The binder covers a mostly helical surface on a dihydroneopterin aldolase/epimerase domain-containing protein from Helicobacter. Two helices and the loop between them supply most of this patch, which mixes acidic and basic side chains with histidines and an exposed leucine. The binder is an antibody Fv.

Target sequence: MEQITLHIENLTFEAIIGILECERLNPQKILVEAHITYTYQSEHYLDYVLISEIIRHHLQTKTYELLESALIDIIDDLKAQFNTITCITLCIKKPDILAPLVVGASVTKTF

Starting design: VH: EVTLKESGPALVKPTQTLTLTCTFSGFSLSSSDRDIGWIRQPPGKALEWLANIWSFGQKIYNPSLKNRLTISKDTSKNQVVLTMTNMDPVDTATYYCARVRSPAYDVWGQGTMVTVSS VL: DIQMTQSPSSLSASVGDRVTITCLASEDIGLMLAWYQQKPGKAPKLLIYAASYLQSGVPSRFSGSGSGTDYTLTISSLQPEDFATYYCQQDYGAPFTFGGGTKVEIK

Backbone model:
């Protein structure tokens, strides 16, 4: 059995996220990167298009306040849906809110 | 293994407030198992989405009904509660709760029929 | 609000026929479309999510396709247990709207 890591990079779109008053009222660009490690066997691969769509859907529909909440929620949902996942690194950045400073958060979770 | 069950009154008079409870069980430890929505279906008609409540407490309502709807959850009881005010005969429908497993509703309760009649 | 227009509203077909149901969104929904089957007196059952992904436990004769505003559910070889009403739903943005339904009757 092999351990395969999917790479999802430069996933970018607008979302309502953050605790600042302007963040609650206005969509902002976010930059997302994910690395998902899973056990590959019997040609049962994980679909990175579907995973990218799940990530986007969470961020665009749930209007998270904290980046930490978004990271935890998305990682837990991905593991629940894809039980072969053994490790997820997820990073969300807000490049514009404090420009030129880019702020964000990331988490790595091993299962 | 996750199951959902709706409970509430079968008959409500016009202007009264409807309170429906969704009880869920058999769920995993994932927080997303508690992403719950409510959908209704008038007899012989299409489905209509009412509201979602997310695992972190954020809520979203159908804007056409938002002045009448309140959704809340009690995590200690594994329950989500929907309240709908000022009921009218046109609100007669089967009411479903369902789990949101982004991007869809993958587990549905059996539904509870609510009749609004004087 | 994103309006979902489903066609046909009903159809009759024989066992073994290929059946196609169409769902049209009033704006681009980014593949965020689900298909549900509902039998009389029962809750809806998820068949297809994200336009083309088959839900676990759903027979492979069901398939979904489409992009942008135009989406299709196909049953490649209709079976007696497939008579039901089928609904599409967009999950791109609230309100998460459903199509009007397509009743499939077996001849």
């Amino acid at each position: 059995m092999e351990q395969i890591t999917l790479h999802i990079e430069n996933l970018t779109f607008e979302a309502i996220i953050g605790i600042l008053e302007c963040e609650r009222l206005n969509p902002q660009k976010i930059l997302v990167e994910a690395h998902i490690t899973y056990t590959y066997q019997s040609e049962h691969y994980l679909d990175y298009v579907l995973i990218s769509e799940i990530i986007r859907h969470h961020l665009q529909t749930k209007t998270y306040e904290l980046l930490e909440s978004a990271l935890i929620d998305i990682i837990d949902d991905l593991k629940a849906q894809f039980n072969t996942i053994t490790c997820i690194t997820l990073c969300i950045k807000k490049p514009d809110i404090l420009a030129p400073l880019v702020v964000g958060a990331s988490v790595t979770k091993t299962f | 293994e996750v199951t959902l069950k709706e409970s509430g009154p079968a008959l409500v008079k016009p202007t009264q407030t409807l309170t429906l409870t969704c009880t869920f069980s058999g769920f995993s430890l994932s927080s997303s198992d508690r992403d719950i929505g409510w959908i209704r279906q008038p007899p012989g008609k299409a489905l209509e989405w009412l509201a979602n409540i997310w695992s972190f407490g954020q809520k979203i309502y159908n804007p056409s009904l938002k002045n009448r709807l309140t959704i809340s959850k009690d995590t200690s009881k594994n329950q989500v509660v929907l309240t709908m005010t000022n009921m009218d005969p046109v609100d007669t429908a089967t009411y479903y709760c369902a789990r949101v497993r982004s991007p869809a509703y993958d587990v549905w309760g059996q539904g509870t029929m609510v009749t609004v009649s004087s | 609000d994103i309006q979902m227009t489903q066609s046909p509203s009903s159809l009759s077909a024989s066992v073994g026929d290929r059946v196609t149901i169409t769902c049209l969104a009033s704006e681009d929904i980014g593949l965020m479309l689900a298909w549900y089957q509902q039998k009389p007196g029962k809750a809806p059952k998820l068949l297809i999510y994200a336009a083309s992904y088959l839900q676990s436990g759903v027979p492979s004769r069901f398939s979904g396709s489409g992009s942008g505003t135009d989406y299709t559910l196909t049953i490649s070889s209709l079976q007696p247990e497939d008579f039901a009403t089928y609904y599409c739903q967009q999950d791109y943005g609230a309100p998460f709207t459903f199509g009007g339904g397509t009743k499939v009757e077996i001849k």

All structures and outcomes here are model predictions, so experiments might show something different. Binder residues carry the prefix H: or L: for the heavy or light chain, and residues without a prefix belong to the target. Numbering is sequential along each chain and follows no antibody scheme. Each trial is made from the parent, the best design so far, and compared with it.

## Trial 1: H:S55P and H:R101T

With H:S55P and H:R101T in place, the binder is predicted to fall far below the parent. In the parent, H:S55 in CDR-H2 hydrogen bonds to D73, while H:R101 in CDR-H3 forms a salt bridge with D77 and rests against Q81. The variant cannot be placed reliably on the target, so its contacts are unknown. Proline may distort CDR-H2, but either change could be responsible.

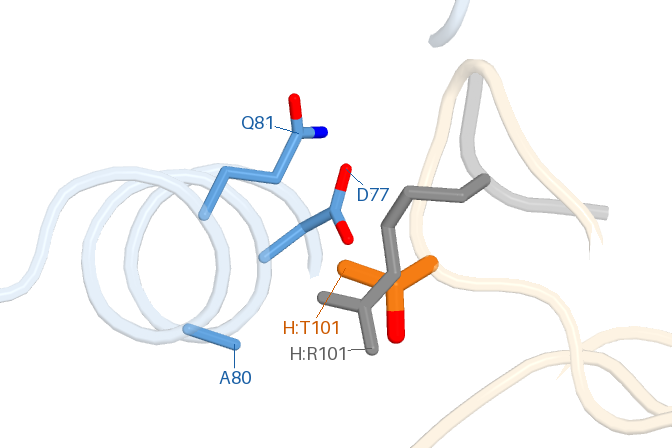
H:R101T beside D77, A80 and Q81, with the old side chain gray, the new one orange and target residues blue. In every panel, a dashed line is a polar contact in that particular model; the discussion ignores those that don't recur across predictions.

## Trial 2: H:R101P and L:Y49G

The H:R101P, L:Y49G variant is expected to keep about the parent's affinity. Proline gives up the contacts with D77 and Q81, and glycine removes a framework ring that lay against L50. Meanwhile H:W54 gains a hydrogen bond to the T61 backbone. The lost contacts seem dispensable or compensated, and the parent stays.

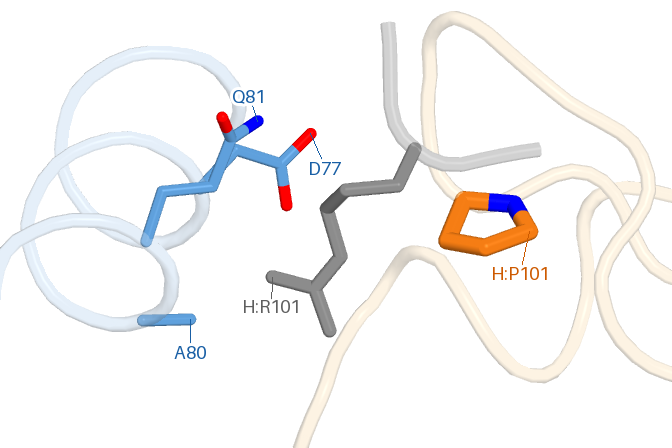
H:R101P with D77, A80 and Q81.

## Trial 3: H:F56R and L:D91L

Relative to the parent, H:F56R and L:D91L make a better predicted binder. In CDR-H2, arginine keeps the phenylalanine's packing against S69 and D73, reaches Y64 and pairs its positive charge with D73. In CDR-L3, a backbone hydrogen bond to H57 gives way to a faint touch. H:W54 also settles against T61 and bonds to its backbone. The new charge pair may help, but neither change is tested alone. Both carry forward.

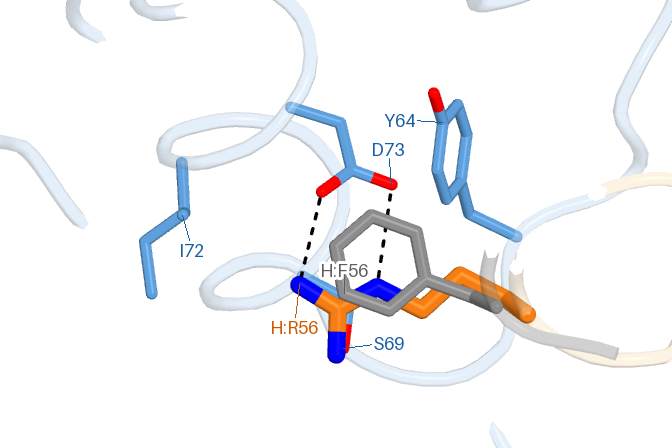
H:F56R among Y64, S69, I72 and D73.

## Trial 4: H:R56K and L:Y53R

Assessed together, H:R56K and L:Y53R underperform the parent in the model. Lysine keeps the positive charge but only grazes S69, losing Y64 and the D73 salt bridge. In CDR-L2, L:Y53 had hydrogen bonded to D47 and covered both D47 and L50, whereas arginine lies against F82. New packing between L:A50 and the target's L50 apparently cannot make up for these losses.

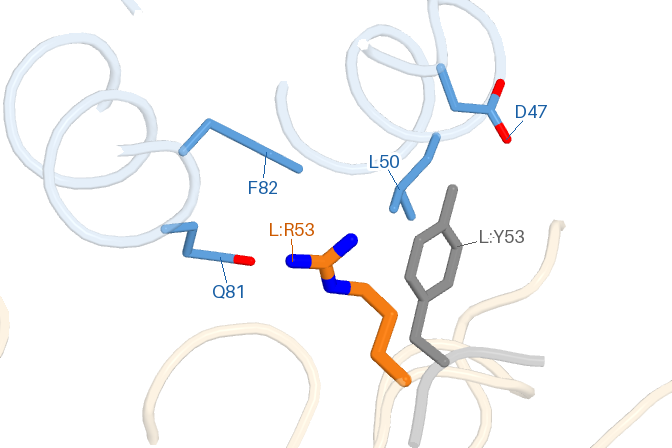
L:Y53R with D47, L50, Q81 and F82.

## Trial 5: L:G30R and L:A50L

With L:G30R and L:A50L in place, the binder is computed to underperform the parent. Both small residues had only brushed the target. The CDR-L1 arginine now forms a salt bridge with E53, and the CDR-L2 leucine meets the target's L50. However, the arginine also presses against R56, and repulsion between these positive charges may outweigh the added contacts.

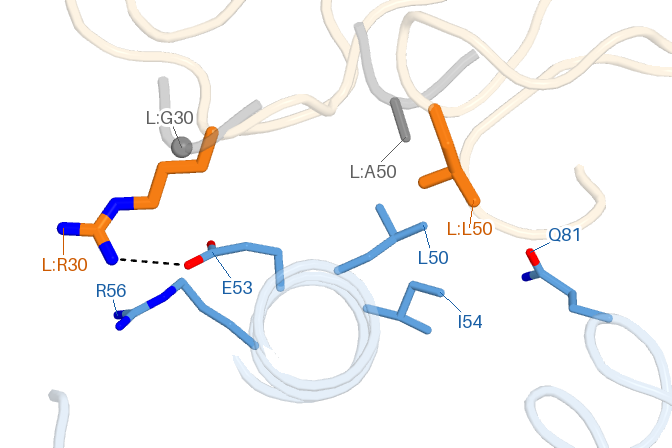
L:G30R and L:A50L near the target's L50, E53 and R56.

## Trial 6: H:Q58R and H:S102Y

The H:Q58R, H:S102Y variant is predicted to lose affinity. Where glutamine skimmed the target's loop, arginine bonds to the Q60 backbone and leans on T61. Tyrosine in CDR-H3 still lies against H57 but lacks the serine's hydrogen bond to it. The binder shifts, perhaps to fit the larger side chains, and H:R56 loses its S69 packing and D73 salt bridge.

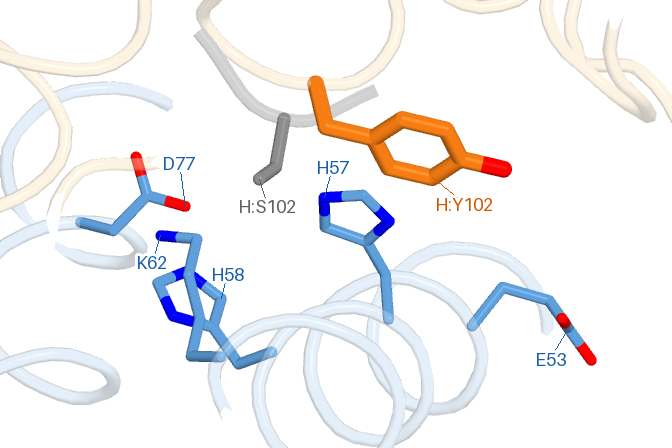
H:S102Y among E53, H57, H58, K62 and D77.

## Trial 7: L:M32D and L:Y92F

Relative to the parent, L:M32D and L:Y92F improve modelled binding. The CDR-L1 methionine lay against E53 and H57, while aspartate forms a salt bridge with R56, despite sitting near the negative E53. Either ring at L:92 in CDR-L3 makes only glancing contact with Q60 and T61. Elsewhere, H:S102 gains a hydrogen bond to K62 and L:L31 packs against E53. Both changes enter the parent.

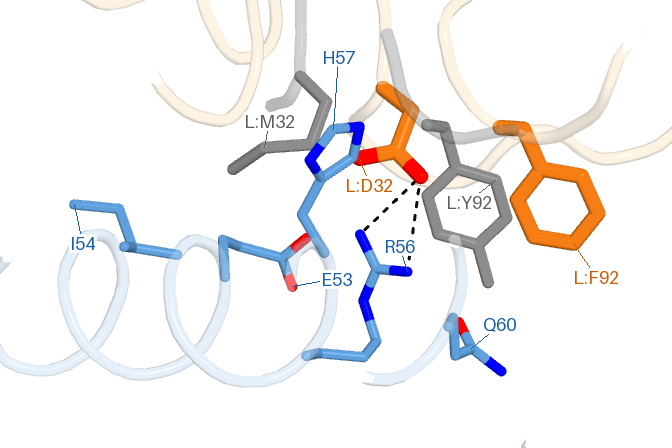
L:M32D and L:Y92F with E53, R56, H57 and Q60.

## Trial 8: H:L29P and L:F92Y

Assessed as a pair, H:L29P and L:F92Y are predicted to perform like the parent. H:29 in CDR-H1 has no lasting target contact as leucine or proline. The restored tyrosine remains at the fringe of Q60 and T61 and now brushes R56. H:S32 picks up packing against D73 without evident benefit, and neither change is kept.

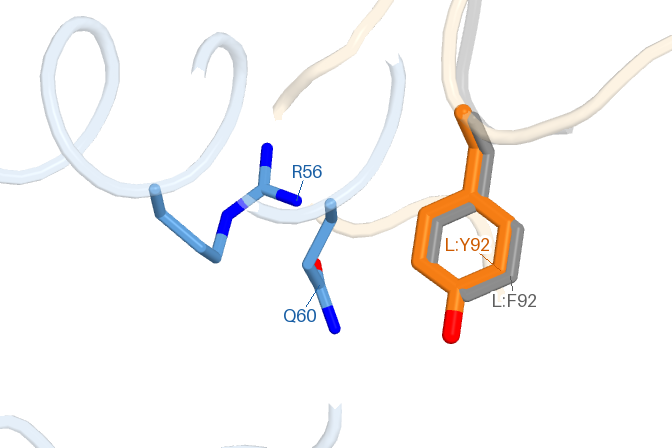
L:F92Y beside R56 and Q60.

## Trial 9: H:R56L and L:L31N

With H:R56L and L:L31N in place, the binder is expected to match the parent. Leucine fits against Y64, S69 and D73 without a salt bridge, while asparagine in CDR-L1 largely withdraws from E53. Hydrogen bonds from H:W54 to T61 and H:S102 to K62 disappear, but the L:G30 backbone gains one to R56. Packing at H:56 may therefore matter as much as charge. The parent stays.

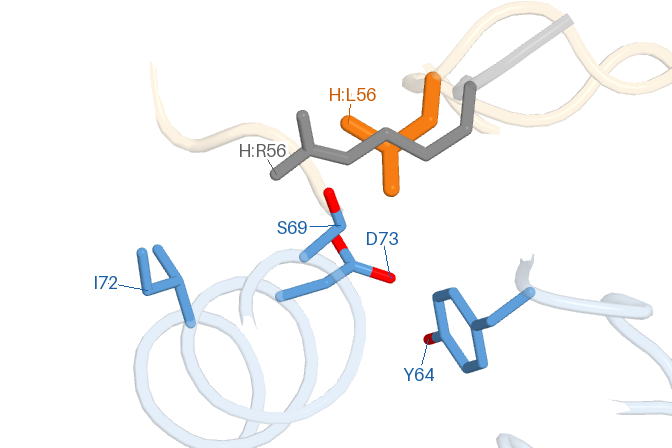
H:R56L among Y64, S69, I72 and D73.

## Trial 10: H:W54Y and L:D32E

The H:W54Y, L:D32E variant is computed to lose affinity. Tyrosine in CDR-H2 stays against K62 but loses the tryptophan's packing and hydrogen bond at T61. Glutamate keeps the R56 salt bridge and bonds to H57, while H:S102 loses its own bond to that histidine. The smaller ring may cover the loop less well, or the longer acid may disturb its neighbours.

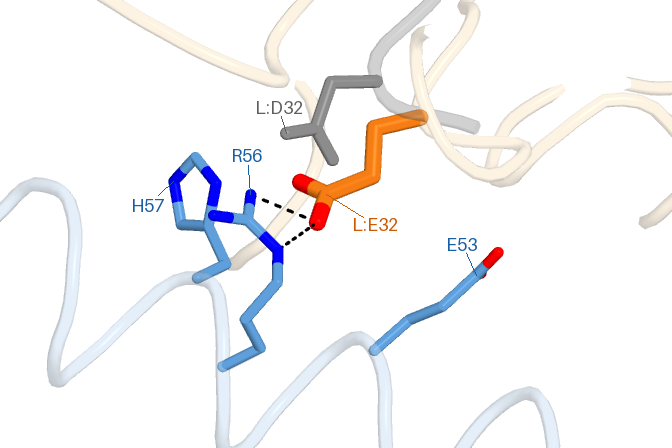
L:D32E with E53, R56 and H57.

## Trial 11: H:D35W and H:R56Y

Relative to the parent, H:D35W and H:R56Y make a far poorer predicted binder. Tryptophan in CDR-H1 trades the aspartate's salt bridge with K62 for a hydrogen bond to D73. Tyrosine retains S69 but loses Y64 and the D73 salt bridge. H:W54 also comes away from T61, suggesting that the new rings disrupt the local fit as well as the charge pairing.

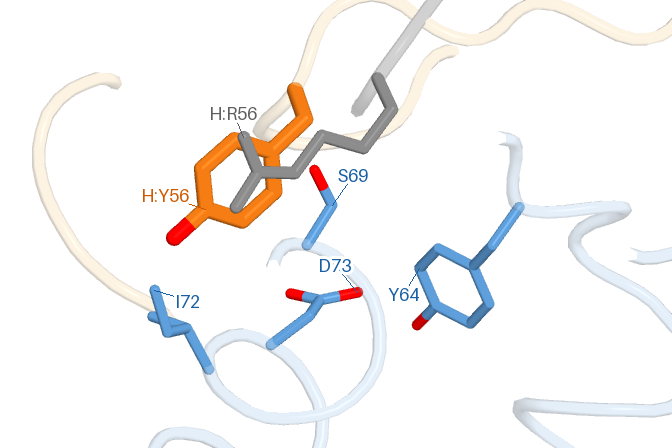
H:R56Y with Y64, S69, I72 and D73.

## Trial 12: H:S31H and L:L31I

Assessed together, H:S31H and L:L31I perform like the parent in the model. Histidine in CDR-H1 only grazes D73, where serine made a hydrogen bond, and isoleucine rests against E53 as leucine did. The serine's bond appears to contribute little, and neither change is retained.

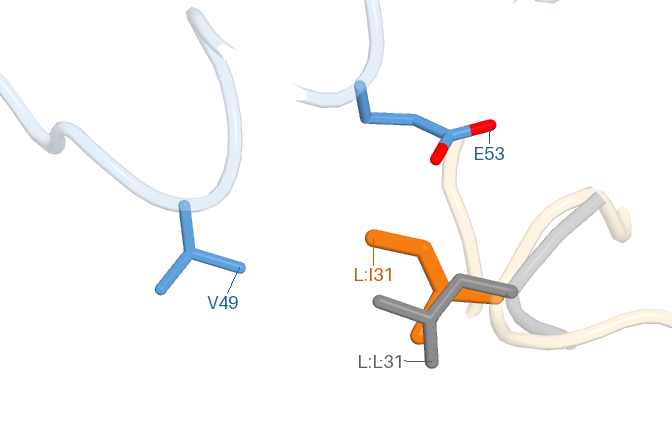
L:L31I beside V49 and E53.

## Trial 13: L:D32Q and L:Y53R

With L:D32Q and L:Y53R in place, the binder is predicted to underperform the parent. Neutral glutamine hydrogen bonds to E53 and meets H57 but gives up the R56 salt bridge. Arginine keeps contact with L50 and, despite its complementary charge, loses the tyrosine's hold on D47. L:Y53R is shared with trial 4, which casts suspicion on it without isolating it.

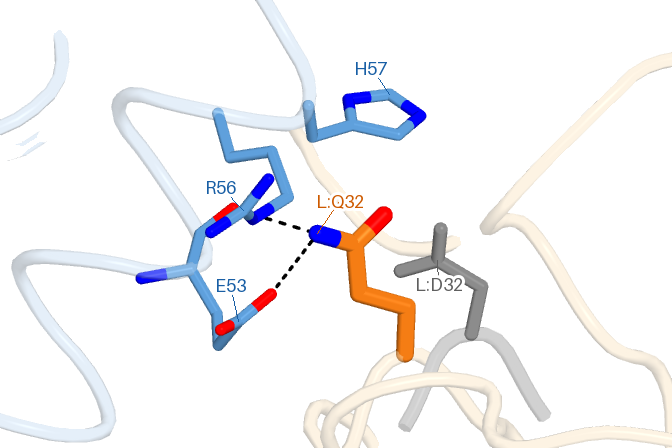
L:D32Q with E53, R56 and H57.

## Trial 14: L:F92Y

The L:F92Y variant is expected to keep the parent's affinity. Phenylalanine skims Q60 and T61, and tyrosine only T61, so the hydroxyl seems to add nothing. Because this change alone reverses half of trial 7, it points to L:M32D as the likely source of that gain. The parent keeps phenylalanine.

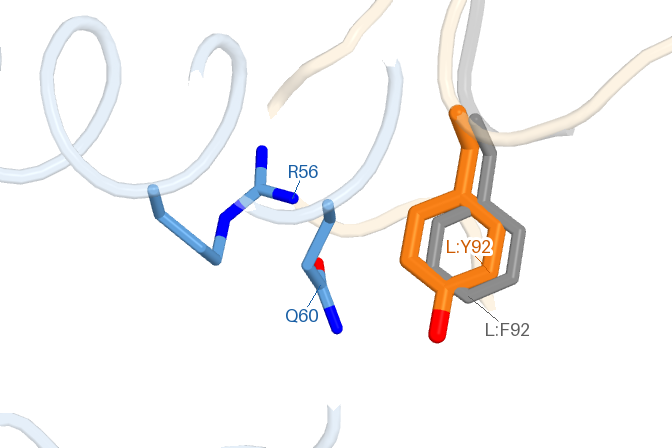
L:F92Y near R56 and Q60.

## Trial 15: L:D32G

Relative to the parent, L:D32G gives a better predicted binder. Glycine scarcely reaches E53 or R56, so the salt bridge goes, along with the like charge beside E53. H:P103 now packs against E53, L:F92 meets R56 and H:S102 hydrogen bonds to H58, although L:L91 loses a backbone bond to H57. Removing the side chain plausibly relieves repulsion and lets nearby residues settle closer. The change carries forward.

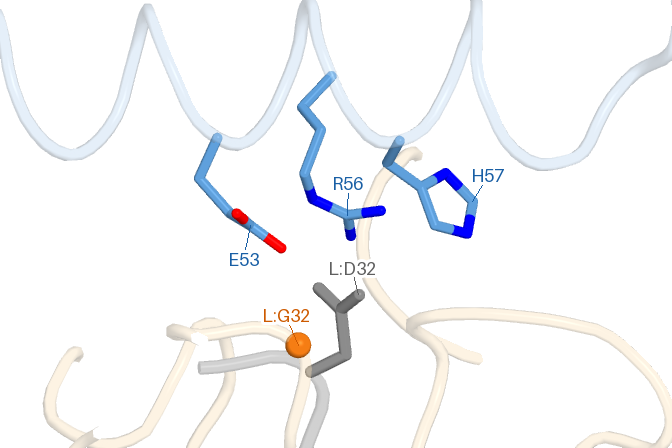
L:D32G with E53, R56 and H57.

## Trial 16: L:G32Y and L:Y53E

Assessed as a pair, L:G32Y and L:Y53E are computed to underperform the parent. Tyrosine bonds to E53 and spreads over E53, R56 and H57, yet the contacts gained in trial 15 vanish. Glutamate at L:53 still meets L50 but replaces the D47 hydrogen bond with a close negative charge. Crowding at one site and repulsion at the other could both contribute.

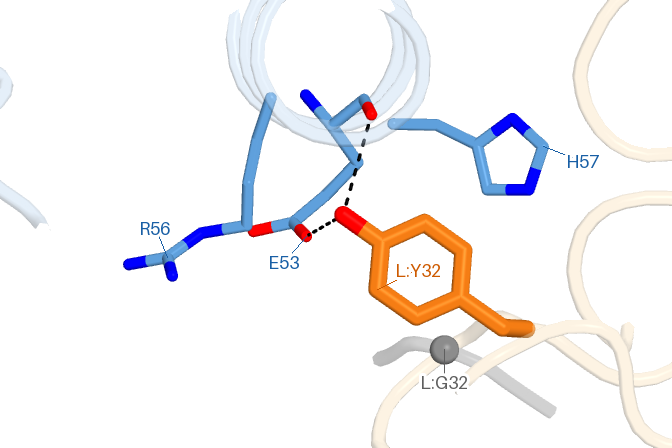
L:G32Y with E53, R56 and H57.

## Trial 17: H:S32G and L:Y49F

With H:S32G and L:Y49F in place, the binder is predicted to match the parent. Glycine in CDR-H1 gives up only a faint touch on D77. Phenylalanine covers L50 as tyrosine did, suggesting that this nonpolar contact has no need of a hydroxyl. The parent is unchanged.

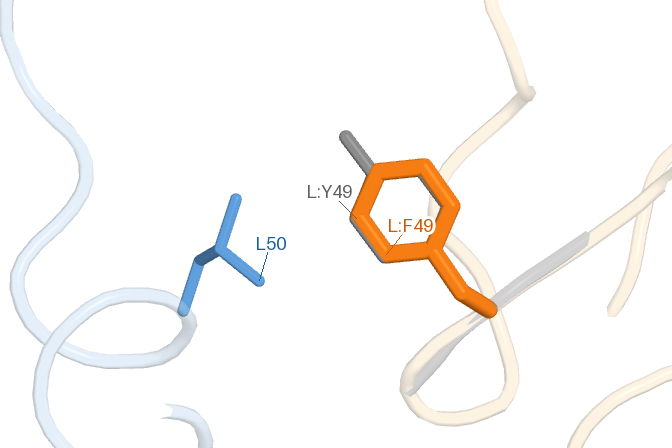
L:Y49F beside the target's L50.

## Trial 18: H:D35E and L:Y53L

The H:D35E, L:Y53L variant is expected to lose affinity. Glutamate preserves the K62 salt bridge and adds packing there, while CDR-H2 gains hydrogen bonds but loses packing against T63 and Y64. Leucine keeps L50 and loses D47. Losing D47 is common to every replacement of L:Y53, though the longer acid may also carry a cost.

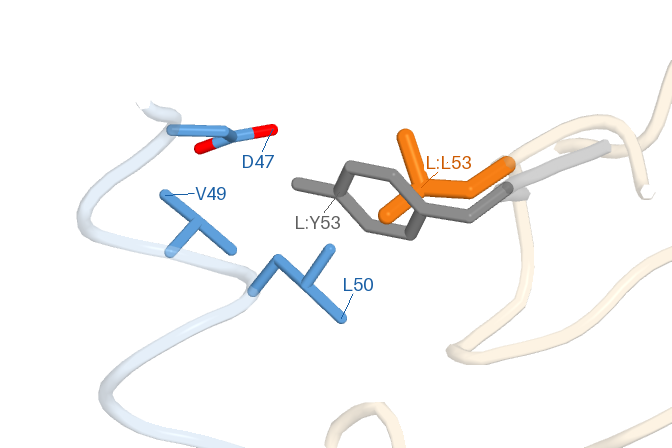
L:Y53L with D47, V49 and L50.

## The resulting design

The best design overall comes from trial 15 and is predicted to bind far better than the start. It differs from the start by H:F56R, L:M32G, L:D91L and L:Y92F.

Final design: VH: EVTLKESGPALVKPTQTLTLTCTFSGFSLSSSDRDIGWIRQPPGKALEWLANIWSRGQKIYNPSLKNRLTISKDTSKNQVVLTMTNMDPVDTATYYCARVRSPAYDVWGQGTMVTVSS VL: DIQMTQSPSSLSASVGDRVTITCLASEDIGLGLAWYQQKPGKAPKLLIYAASYLQSGVPSRFSGSGSGTDYTLTISSLQPEDFATYYCQQLFGAPFTFGGGTKVEIK

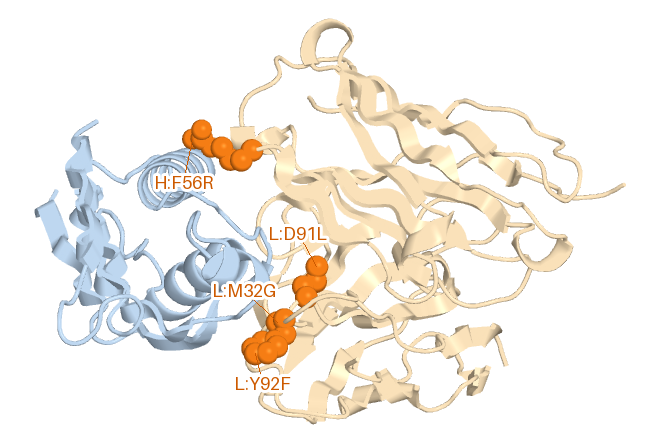
The final complex, with the target pale blue, the binder pale orange and side chains that differ from the start as orange spheres.

## What this target wants

Around the target's loop, the predictions favor aspartate at H:35 to pair with K62 and tryptophan at H:54 to cover T61 and K62. At H:56 they favor a side chain that spans Y64, S69 and D73. Arginine adds a salt bridge there, although leucine appears tolerated. In CDR-H3, the small, polar H:S102 bonds to H57, H58 and K62, with H:P103 packed against E53 and H57.

On the light chain, the predictions favor tyrosine at L:53, which both covers L50 and hydrogen bonds to D47, and glycine at L:32, which leaves room near E53 and R56. L:31, L:49 and L:92 tolerate the alternatives tried.

Most changes come in pairs, so the cautions are inferences. The predictions lean against bulky rings at H:35, H:102 and L:32, proline at H:55, and charges placed beside like charges at D47, E53 or R56. They also disfavor side chains that gain contacts of their own while displacing those of their neighbours.